# Nanobody design against a rosid DUF4219 domain-containing protein

Target sequence: MGKRSLPFHYPLLTKDNYDSWSICVKAILGSQGAWEIVSSGYEVPEDEMNLNQGQKDALEKNQKKDQHAISIIHQCLNDLTFEYVANTTTSKEAWDILGKSFKGVEKVKKIRVQTLISEFEAL

Starting nanobody (VHH), numbered sequentially like the target: QVQLAESGGGLVQPGGSLRLSCSASGGRGTFYKMGWYRQAPGKQRELVASIFILIDGITNYADSVKGRFTISRDNVEKRVYLEMNNLKPEDTAVYYCNAESVNGDYWGQGTQVTVSS

Structure prediction before any mutation:
Amino acid sequence: MGKRSLPFHYPLLTKDNYDSWSICVKAILGSQGAWEIVSSGYEVPEDEMNLNQGQKDALEKNQKKDQHAISIIHQCLNDLTFEYVANTTTSKEAWDILGKSFKGVEKVKKIRVQTLISEFEAL
Amino acid sequence: QVQLAESGGGLVQPGGSLRLSCSASGGRGTFYKMGWYRQAPGKQRELVASIFILIDGITNYADSVKGRFTISRDNVEKRVYLEMNNLKPEDTAVYYCNAESVNGDYWGQGTQVTVSS
Repeated sequence: MGKRSLPFHYPLLTKDNYDSWSICVKAILGSQGAWEIVSSGYEVPEDEMNLNQGQKDALEKNQKKDQHAISIIHQCLNDLTFEYVANTTTSKEAWDILGKSFKGVEKVKKIRVQTLISEFEAL
Repeated sequence: QVQLAESGGGLVQPGGSLRLSCSASGGRGTFYKMGWYRQAPGKQRELVASIFILIDGITNYADSVKGRFTISRDNVEKRVYLEMNNLKPEDTAVYYCNAESVNGDYWGQGTQVTVSS
């Protein structure tokens, strides 16, 4: 077996793979030094007019790191999911919405299965 | 700033039907779930129905409304509907639209539904 191009080095999020997808994407973000800005976020000031030059430089550095992180996340989404999270302002917001959405659906599916099992067992 | 606006409440006889509508406007709110809650006088606010935004067709209903109420959304706009059929006096409440995001929840002002002879 010869070496070949790896067409799927960024995993694609589906309704069924959130747990494994998130582990892999966290590892990719971590290897790029980008997981911390996703997991913790950064301070976004309401009024930049009150920032001194050092504070403005730190904000710009965080914004650039965040743009790198969000670009990685976007590459792991299909077009529909990408369009939905494209409205977010930070990578932390995008990441958390994906988690709430896909984990929330899994919980609803579990409740429905337990209900059906209970109804079947009562026959 | 995100704003939610409900409409469609009113007075209806037992066995009747109403359709509530909620629209989201303003701001850049990204929601993962929208839904309806209700609060009767002297009681706590309770979930009626909810719908997930990213995964089509995933809904959840309170047991008391299953088979009578249907939640749906407009895929083009941030709008959600609650179709209420076979209404009963115990459905009388203020109905609130809710939208959930990671930065917090947004609530409408509420619309009164009264089921009475």

Nothing here was tested in an assay, and all structures and effects on binding are model predictions.

## Trial 1: L54W

Binder L54, in CDR2, rests against target Y84, S101 and F102. With tryptophan there, the design underperforms in silico, and the starting sequence remains the current lead. The variant cannot be placed reliably on the target, perhaps because the indole ring is too large for this site.

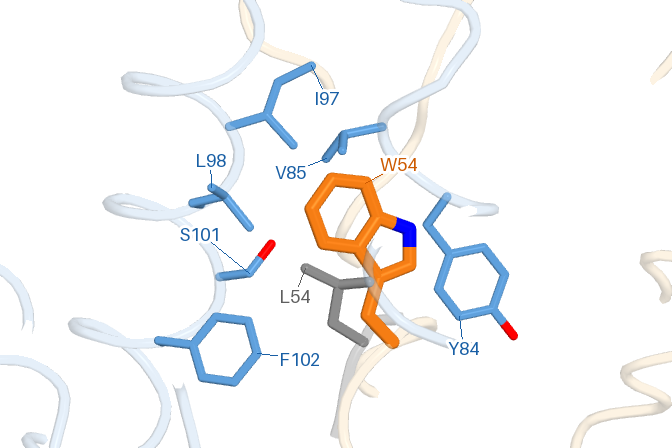
L54W beside target Y84, S101 and F102, with the old side chain in gray, the new one in orange and target residues in blue. Dashes in these pictures mark polar contacts in a single prediction; the description keeps to bonds found in a majority of the models.

## Trial 2: F52N

Binder F52, in CDR2, lies against target G104 and V105. The mutation is computed to be favorable and becomes the current lead. N52 hydrogen-bonds to the backbone of target S101, so a short amide seems to suit this spot better than a ring. Around target Y84, binder R73 gains a hydrogen bond, while T30 loses its packing and F31 its backbone hydrogen bond.

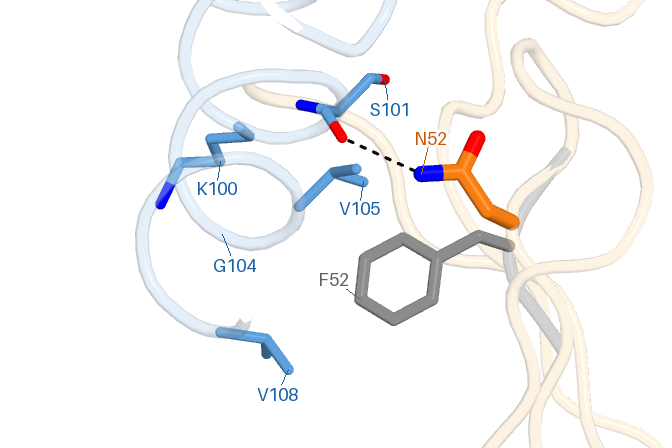
F52N near target S101, G104 and V105.

## Trial 3: I53L, L54V, I55V

In the current lead, CDR2 residue I53 touches target Y84, L54 touches Y84, I97, S101 and F102, and I55 touches K15 and F102. The triple mutant is predicted to bind more tightly, and all three mutations are carried forward. L53 stays on Y84, V54 gives up only I97, and V55 adds target S101. Smaller aliphatic groups may let the loop sit closer, though no single mutation can be credited.

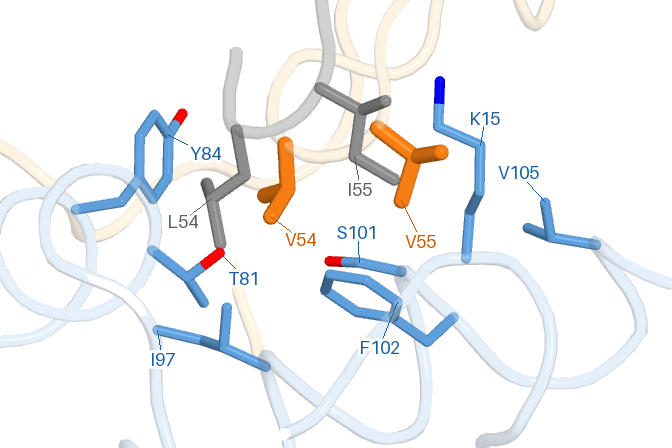
L54V and I55V with target K15, Y84, S101 and F102.

## Trial 4: N52Y, L53P

Binder N52 bonds to the target S101 backbone, and L53 leans on target Y84. The pair is expected to hurt considerably and is dropped. The binder shifts: Y52 lies on target G104 and V105, P53 still meets Y84, and V54 loses target F102. The missing hydrogen bond or proline's constraint on the loop could be responsible.

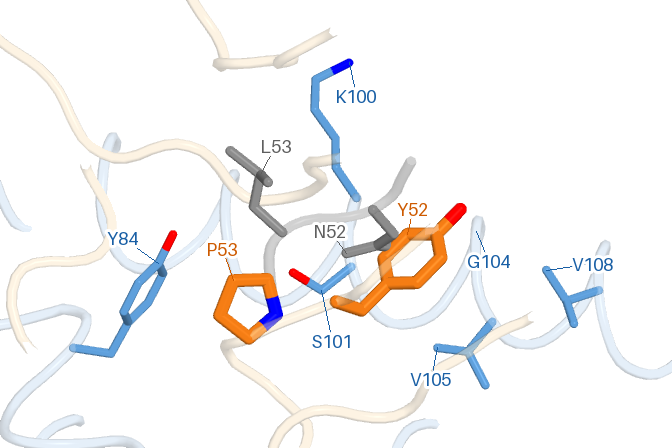
N52Y and L53P near target Y84, S101, G104 and V105.

## Trial 5: G29N, T30F, G57Y

Binder G29 (CDR1) and G57 (CDR2) have no lasting target contact, while T30 grazes target E93 and I97. This combination is computed to be strongly unfavorable, so the current lead stands. No dependable binding mode emerges. Losing two glycines may strain the loops, or the new rings may crowd the interface.

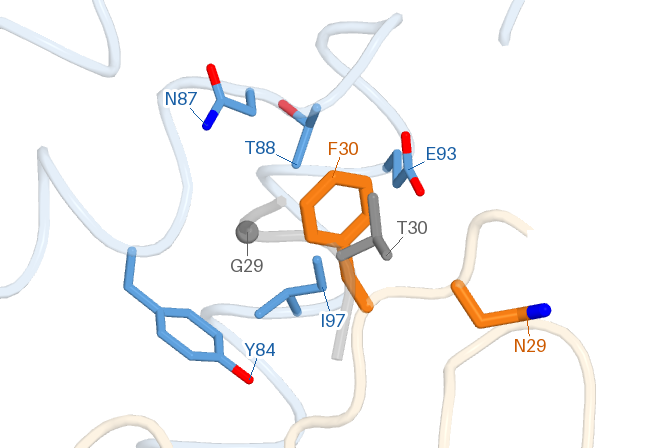
T30F and G29N near target Y84, T88, E93 and I97.

## Trial 6: R28K, Y32A, L53V

In CDR1, R28 holds no steady contact and Y32 lies against target K100, while CDR2 residue L53 meets target Y84. The variant is predicted to bind more weakly and is set aside. K28 touches target N87 and hydrogen-bonds to its backbone, T30 reaches target T88, and A32 and V53 keep their partners. These additions may not repay the surface lost by shrinking positions 32 and 53.

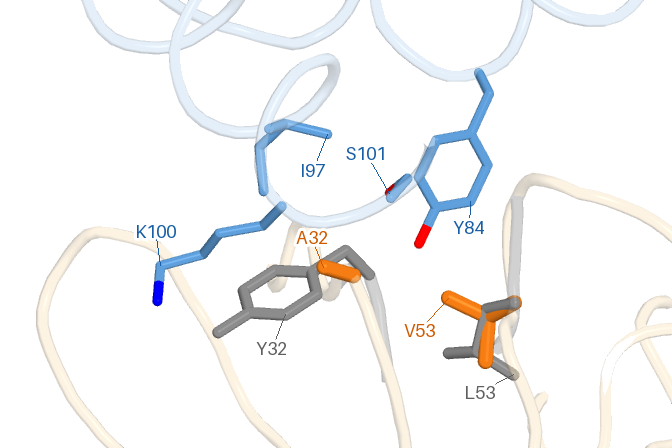
Y32A and L53V with target Y84 and K100.

## Trial 7: Y32Q

Binder Y32 sits against target K100. Glutamine underperforms by a wide margin in silico and is not kept. Yet Q32 touches target I97, K100 and S101, and salt bridges form from binder R28 to target E93 and from binder E100 to target K100. The contacts do not explain the result, although a ring may cover the lysine's hydrocarbon stem better than a flexible amide does.

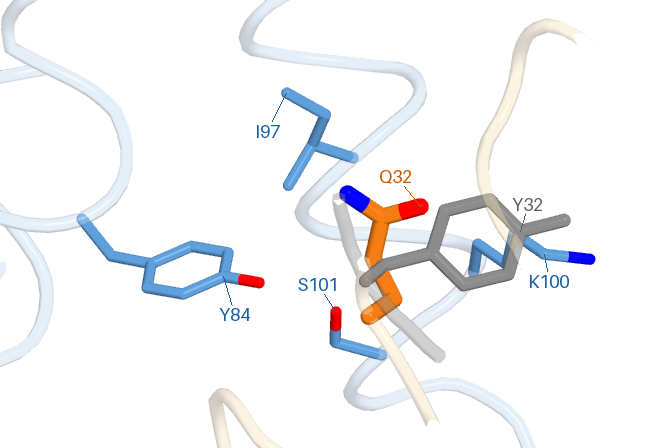
Y32Q beside target I97, K100 and S101.

## Trial 8: R28L, I58T, V102T

Binder R28 has no regular partner, I58 (CDR2) rests on target V105, and V102 (CDR3) rests on target D96 and I97. Together the mutations are expected to hurt, and none is retained. L28 makes no steady contact, T58 only brushes V105, and T102 keeps both partners. Placing hydroxyl groups against nonpolar V105 and I97 is a plausible cost.

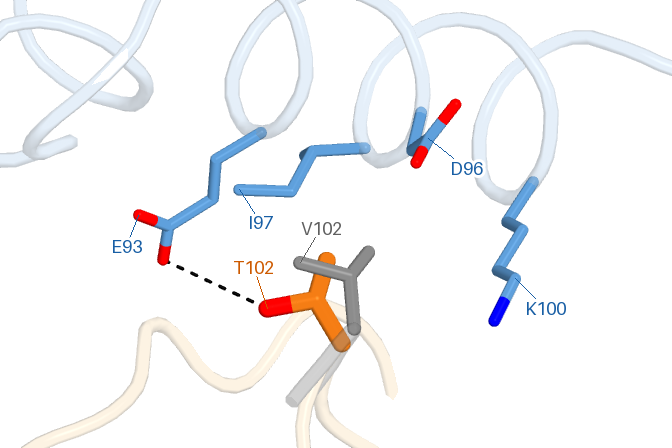
V102T with target E93, D96 and I97.

## Trial 9: K33L, N52F, V55I

Binder K33, in CDR1, does not consistently touch the target, N52 bonds to the target S101 backbone, and V55 contacts target K15, S101 and F102. Predicted binding is much weaker, leaving the current lead unchanged. The model finds no convincing placement. Two mutations restore starting residues, which may undo the fit of CDR2, but K33L could also contribute.

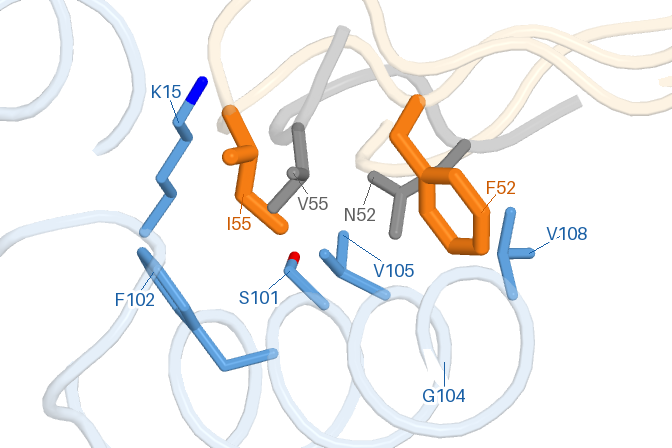
V55I and N52F near target K15, S101, F102 and V105.

## Trial 10: N52Q, V55M

The same binder N52 hydrogen bond and V55 contacts with target K15, S101 and F102 are involved here. The pair is computed to be highly unfavorable and is discarded. Its position on the target is uncertain. Glutamine keeps the amide but adds a carbon, and methionine outreaches valine, so either may be too long for a close fit.

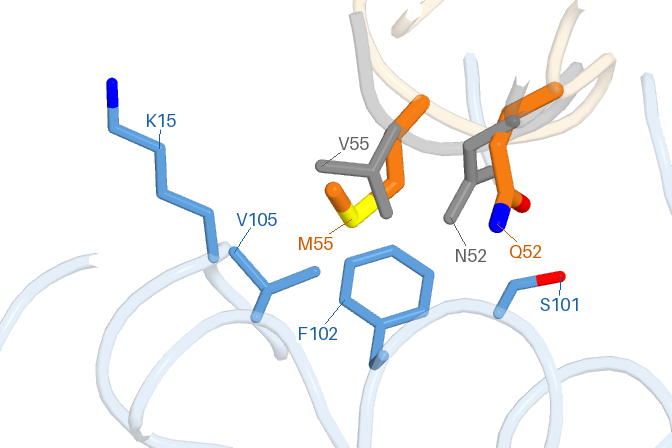
V55M and N52Q near target K15, S101 and F102.

## Trial 11: F31T

In the current lead, CDR1 residue F31 again has a backbone hydrogen bond to target Y84. Threonine is predicted to leave binding about the same, and F31 stays. T31 makes the same bond, which suggests that the main chain matters more here than the side chain.

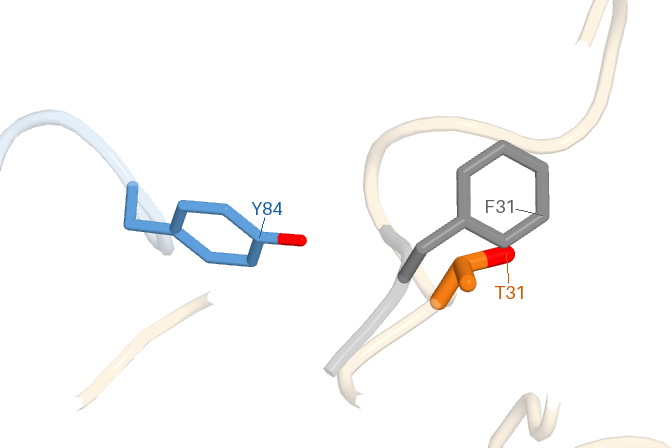
F31T beside target Y84.

## Trial 12: N52D, L53H

Binder N52 engages the target S101 backbone, and L53 abuts target Y84. The double mutant underperforms badly in silico and is not adopted. It yields no trustworthy complex. Aspartate matches asparagine in size but cannot donate a hydrogen bond to a backbone carbonyl, and histidine makes a greasy contact polar; either could matter.

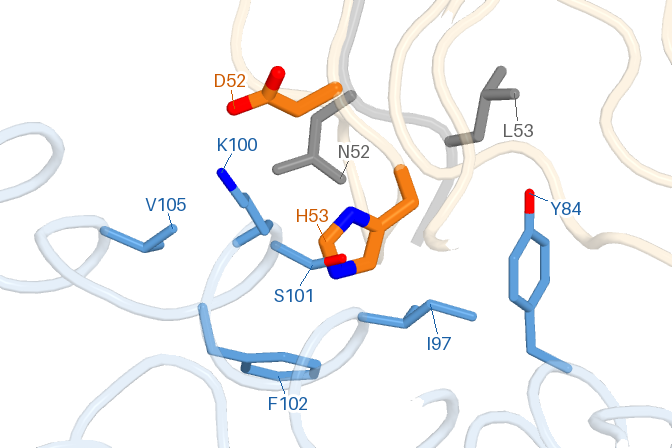
L53H and N52D, overlaid on the earlier design's pose, near target Y84 and S101.

## Trial 13: Y32D, N52F

Binder Y32 covers target K100, while N52 bonds to the target S101 backbone. These mutations are expected to hurt greatly, so the current lead is kept. The variant settles into no reliable position. Any attraction between aspartate and the lysine seems insufficient to offset losing both the tyrosine ring and the amide.

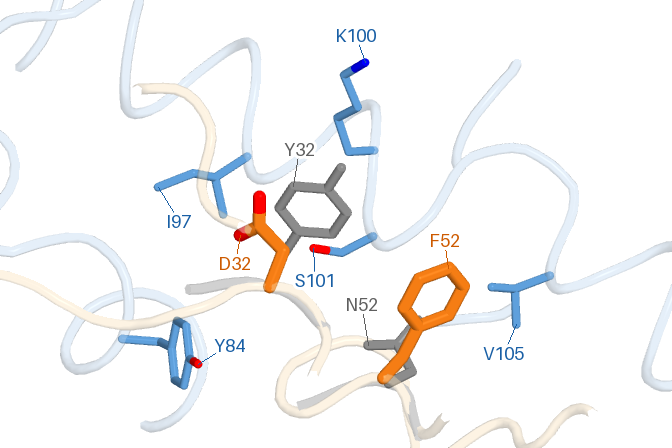
Y32D and N52F, overlaid on the earlier design's pose, near target K100, S101 and V105.

## Trial 14: T30I, S101T

Binder T30 only skims target E93 and I97, and the binder's own S101, in CDR3, has no stable contact. The variant outperforms the current lead in silico and replaces it. I30 nestles against target T88 and I97, while T101 remains without a partner. Added nonpolar packing at position 30 is the likelier cause, though it is not tested alone.

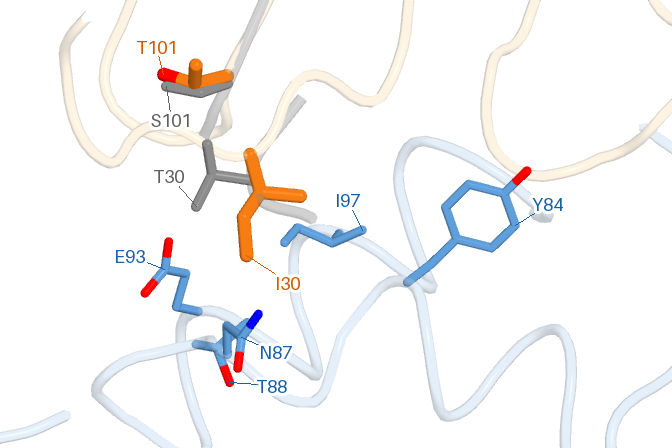
T30I and S101T, with target Y84, T88 and I97.

## Trial 15: K33E, E100K

Neither binder K33 (CDR1) nor binder E100 (CDR3) is in steady contact with the target. Swapping their charges is expected to help, and both mutations join the current lead. The new residues also lack lasting contacts, so direct interactions give no explanation. Loop shape or longer-range electrostatics may be involved.

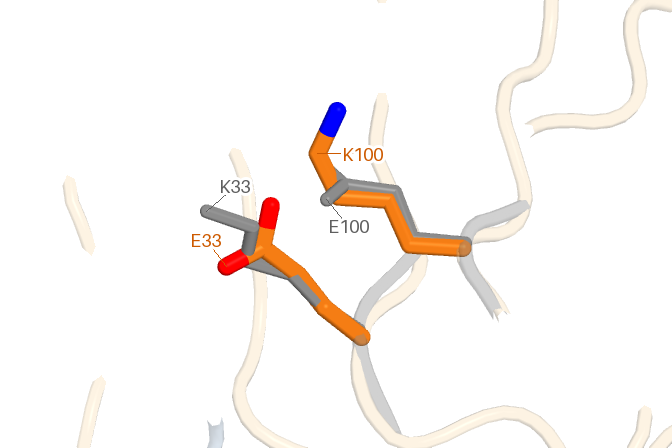
K33E and E100K, with no target residue close enough to be drawn.

## Trial 16: Y32I

Binder Y32 still lies along target K100. The isoleucine variant is predicted to bind more weakly, and tyrosine is retained. I32 touches both target I97 and K100. Taken with Y32Q, this suggests that the aromatic ring offers something that neither an aliphatic nor an amide side chain supplies.

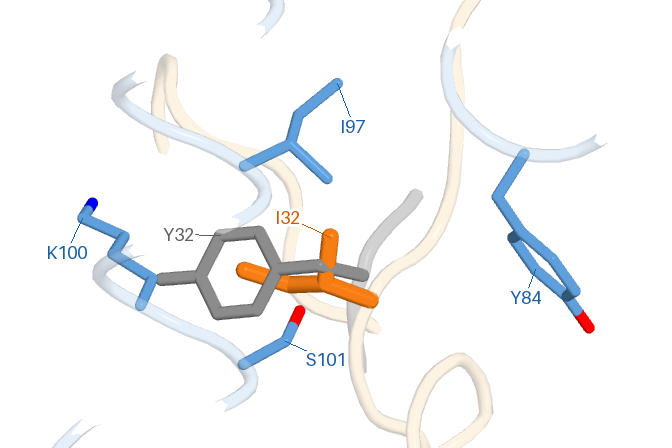
Y32I beside target I97 and K100.

## Trial 17: V54M

Binder V54 fits against target Y84, S101 and F102. Methionine is computed to be unfavorable and is not carried forward. M54 adds target I97, but neighboring V55 loses target S101. The longer side chain may prop the loop away, consistent with the size limit suggested by L54W.

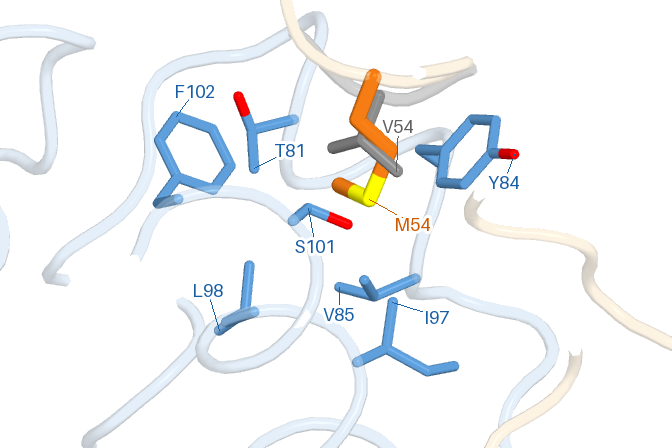
V54M among target Y84, I97, S101 and F102.

## Trial 18: V102Y

Binder V102 contacts target E93, D96 and I97. With tyrosine, predicted binding is far weaker, so valine stays. Y102 keeps the two acidic neighbors but loses I97, probably because the large ring cannot tuck against it as valine does.

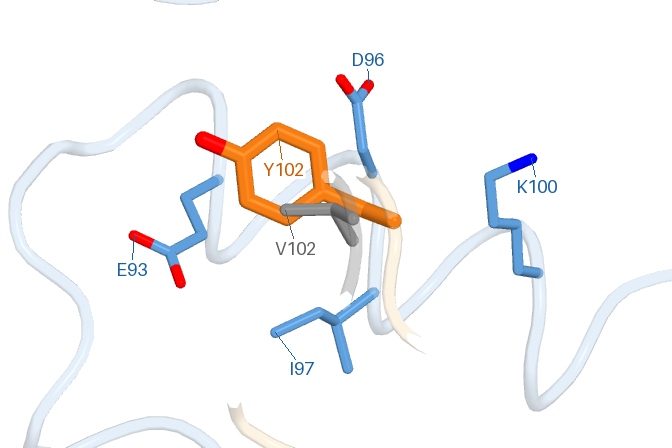
V102Y with target E93, D96 and I97.

## Final design and what the target favors

The best design is the one from trial 15, carrying T30I, K33E, F52N, I53L, L54V, I55V, E100K and S101T. It far outperforms the starting nanobody in silico, and its interface is predicted with confidence.

Final sequence: QVQLAESGGGLVQPGGSLRLSCSASGGRGIFYEMGWYRQAPGKQRELVASINLVVDGITNYADSVKGRFTISRDNVEKRVYLEMNNLKPEDTAVYYCNAKTVNGDYWGQGTQVTVSS

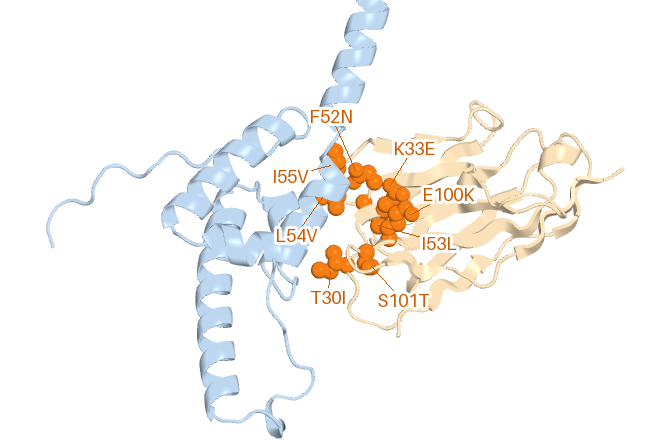
The final complex, with the target in pale blue, the binder in pale orange and side chains that differ from the start as orange spheres.

The predictions favor compact aliphatic side chains against a mostly helical target surface. In CDR2, L53, V54 and V55 together cover target Y84, S101, F102 and K15, while I58 meets target V105. Binder I30 and V102 both contact target I97, with I30 also reaching Y84 and T88. Position 52 appears to need a short amide for the target S101 backbone, and position 32 favors tyrosine against target K100. Position 31 bonds to target Y84 through its backbone and accepts phenylalanine or threonine. Binder E33 and K100 are favored as a pair despite lacking steady contacts.

The models argue against long or bulky residues at binder position 54, tyrosine at 102, and replacing Y32. Every variant that gives up N52 also fares much worse, although each carries other mutations. Extra contacts, even salt bridges, do not by themselves signal tighter predicted binding.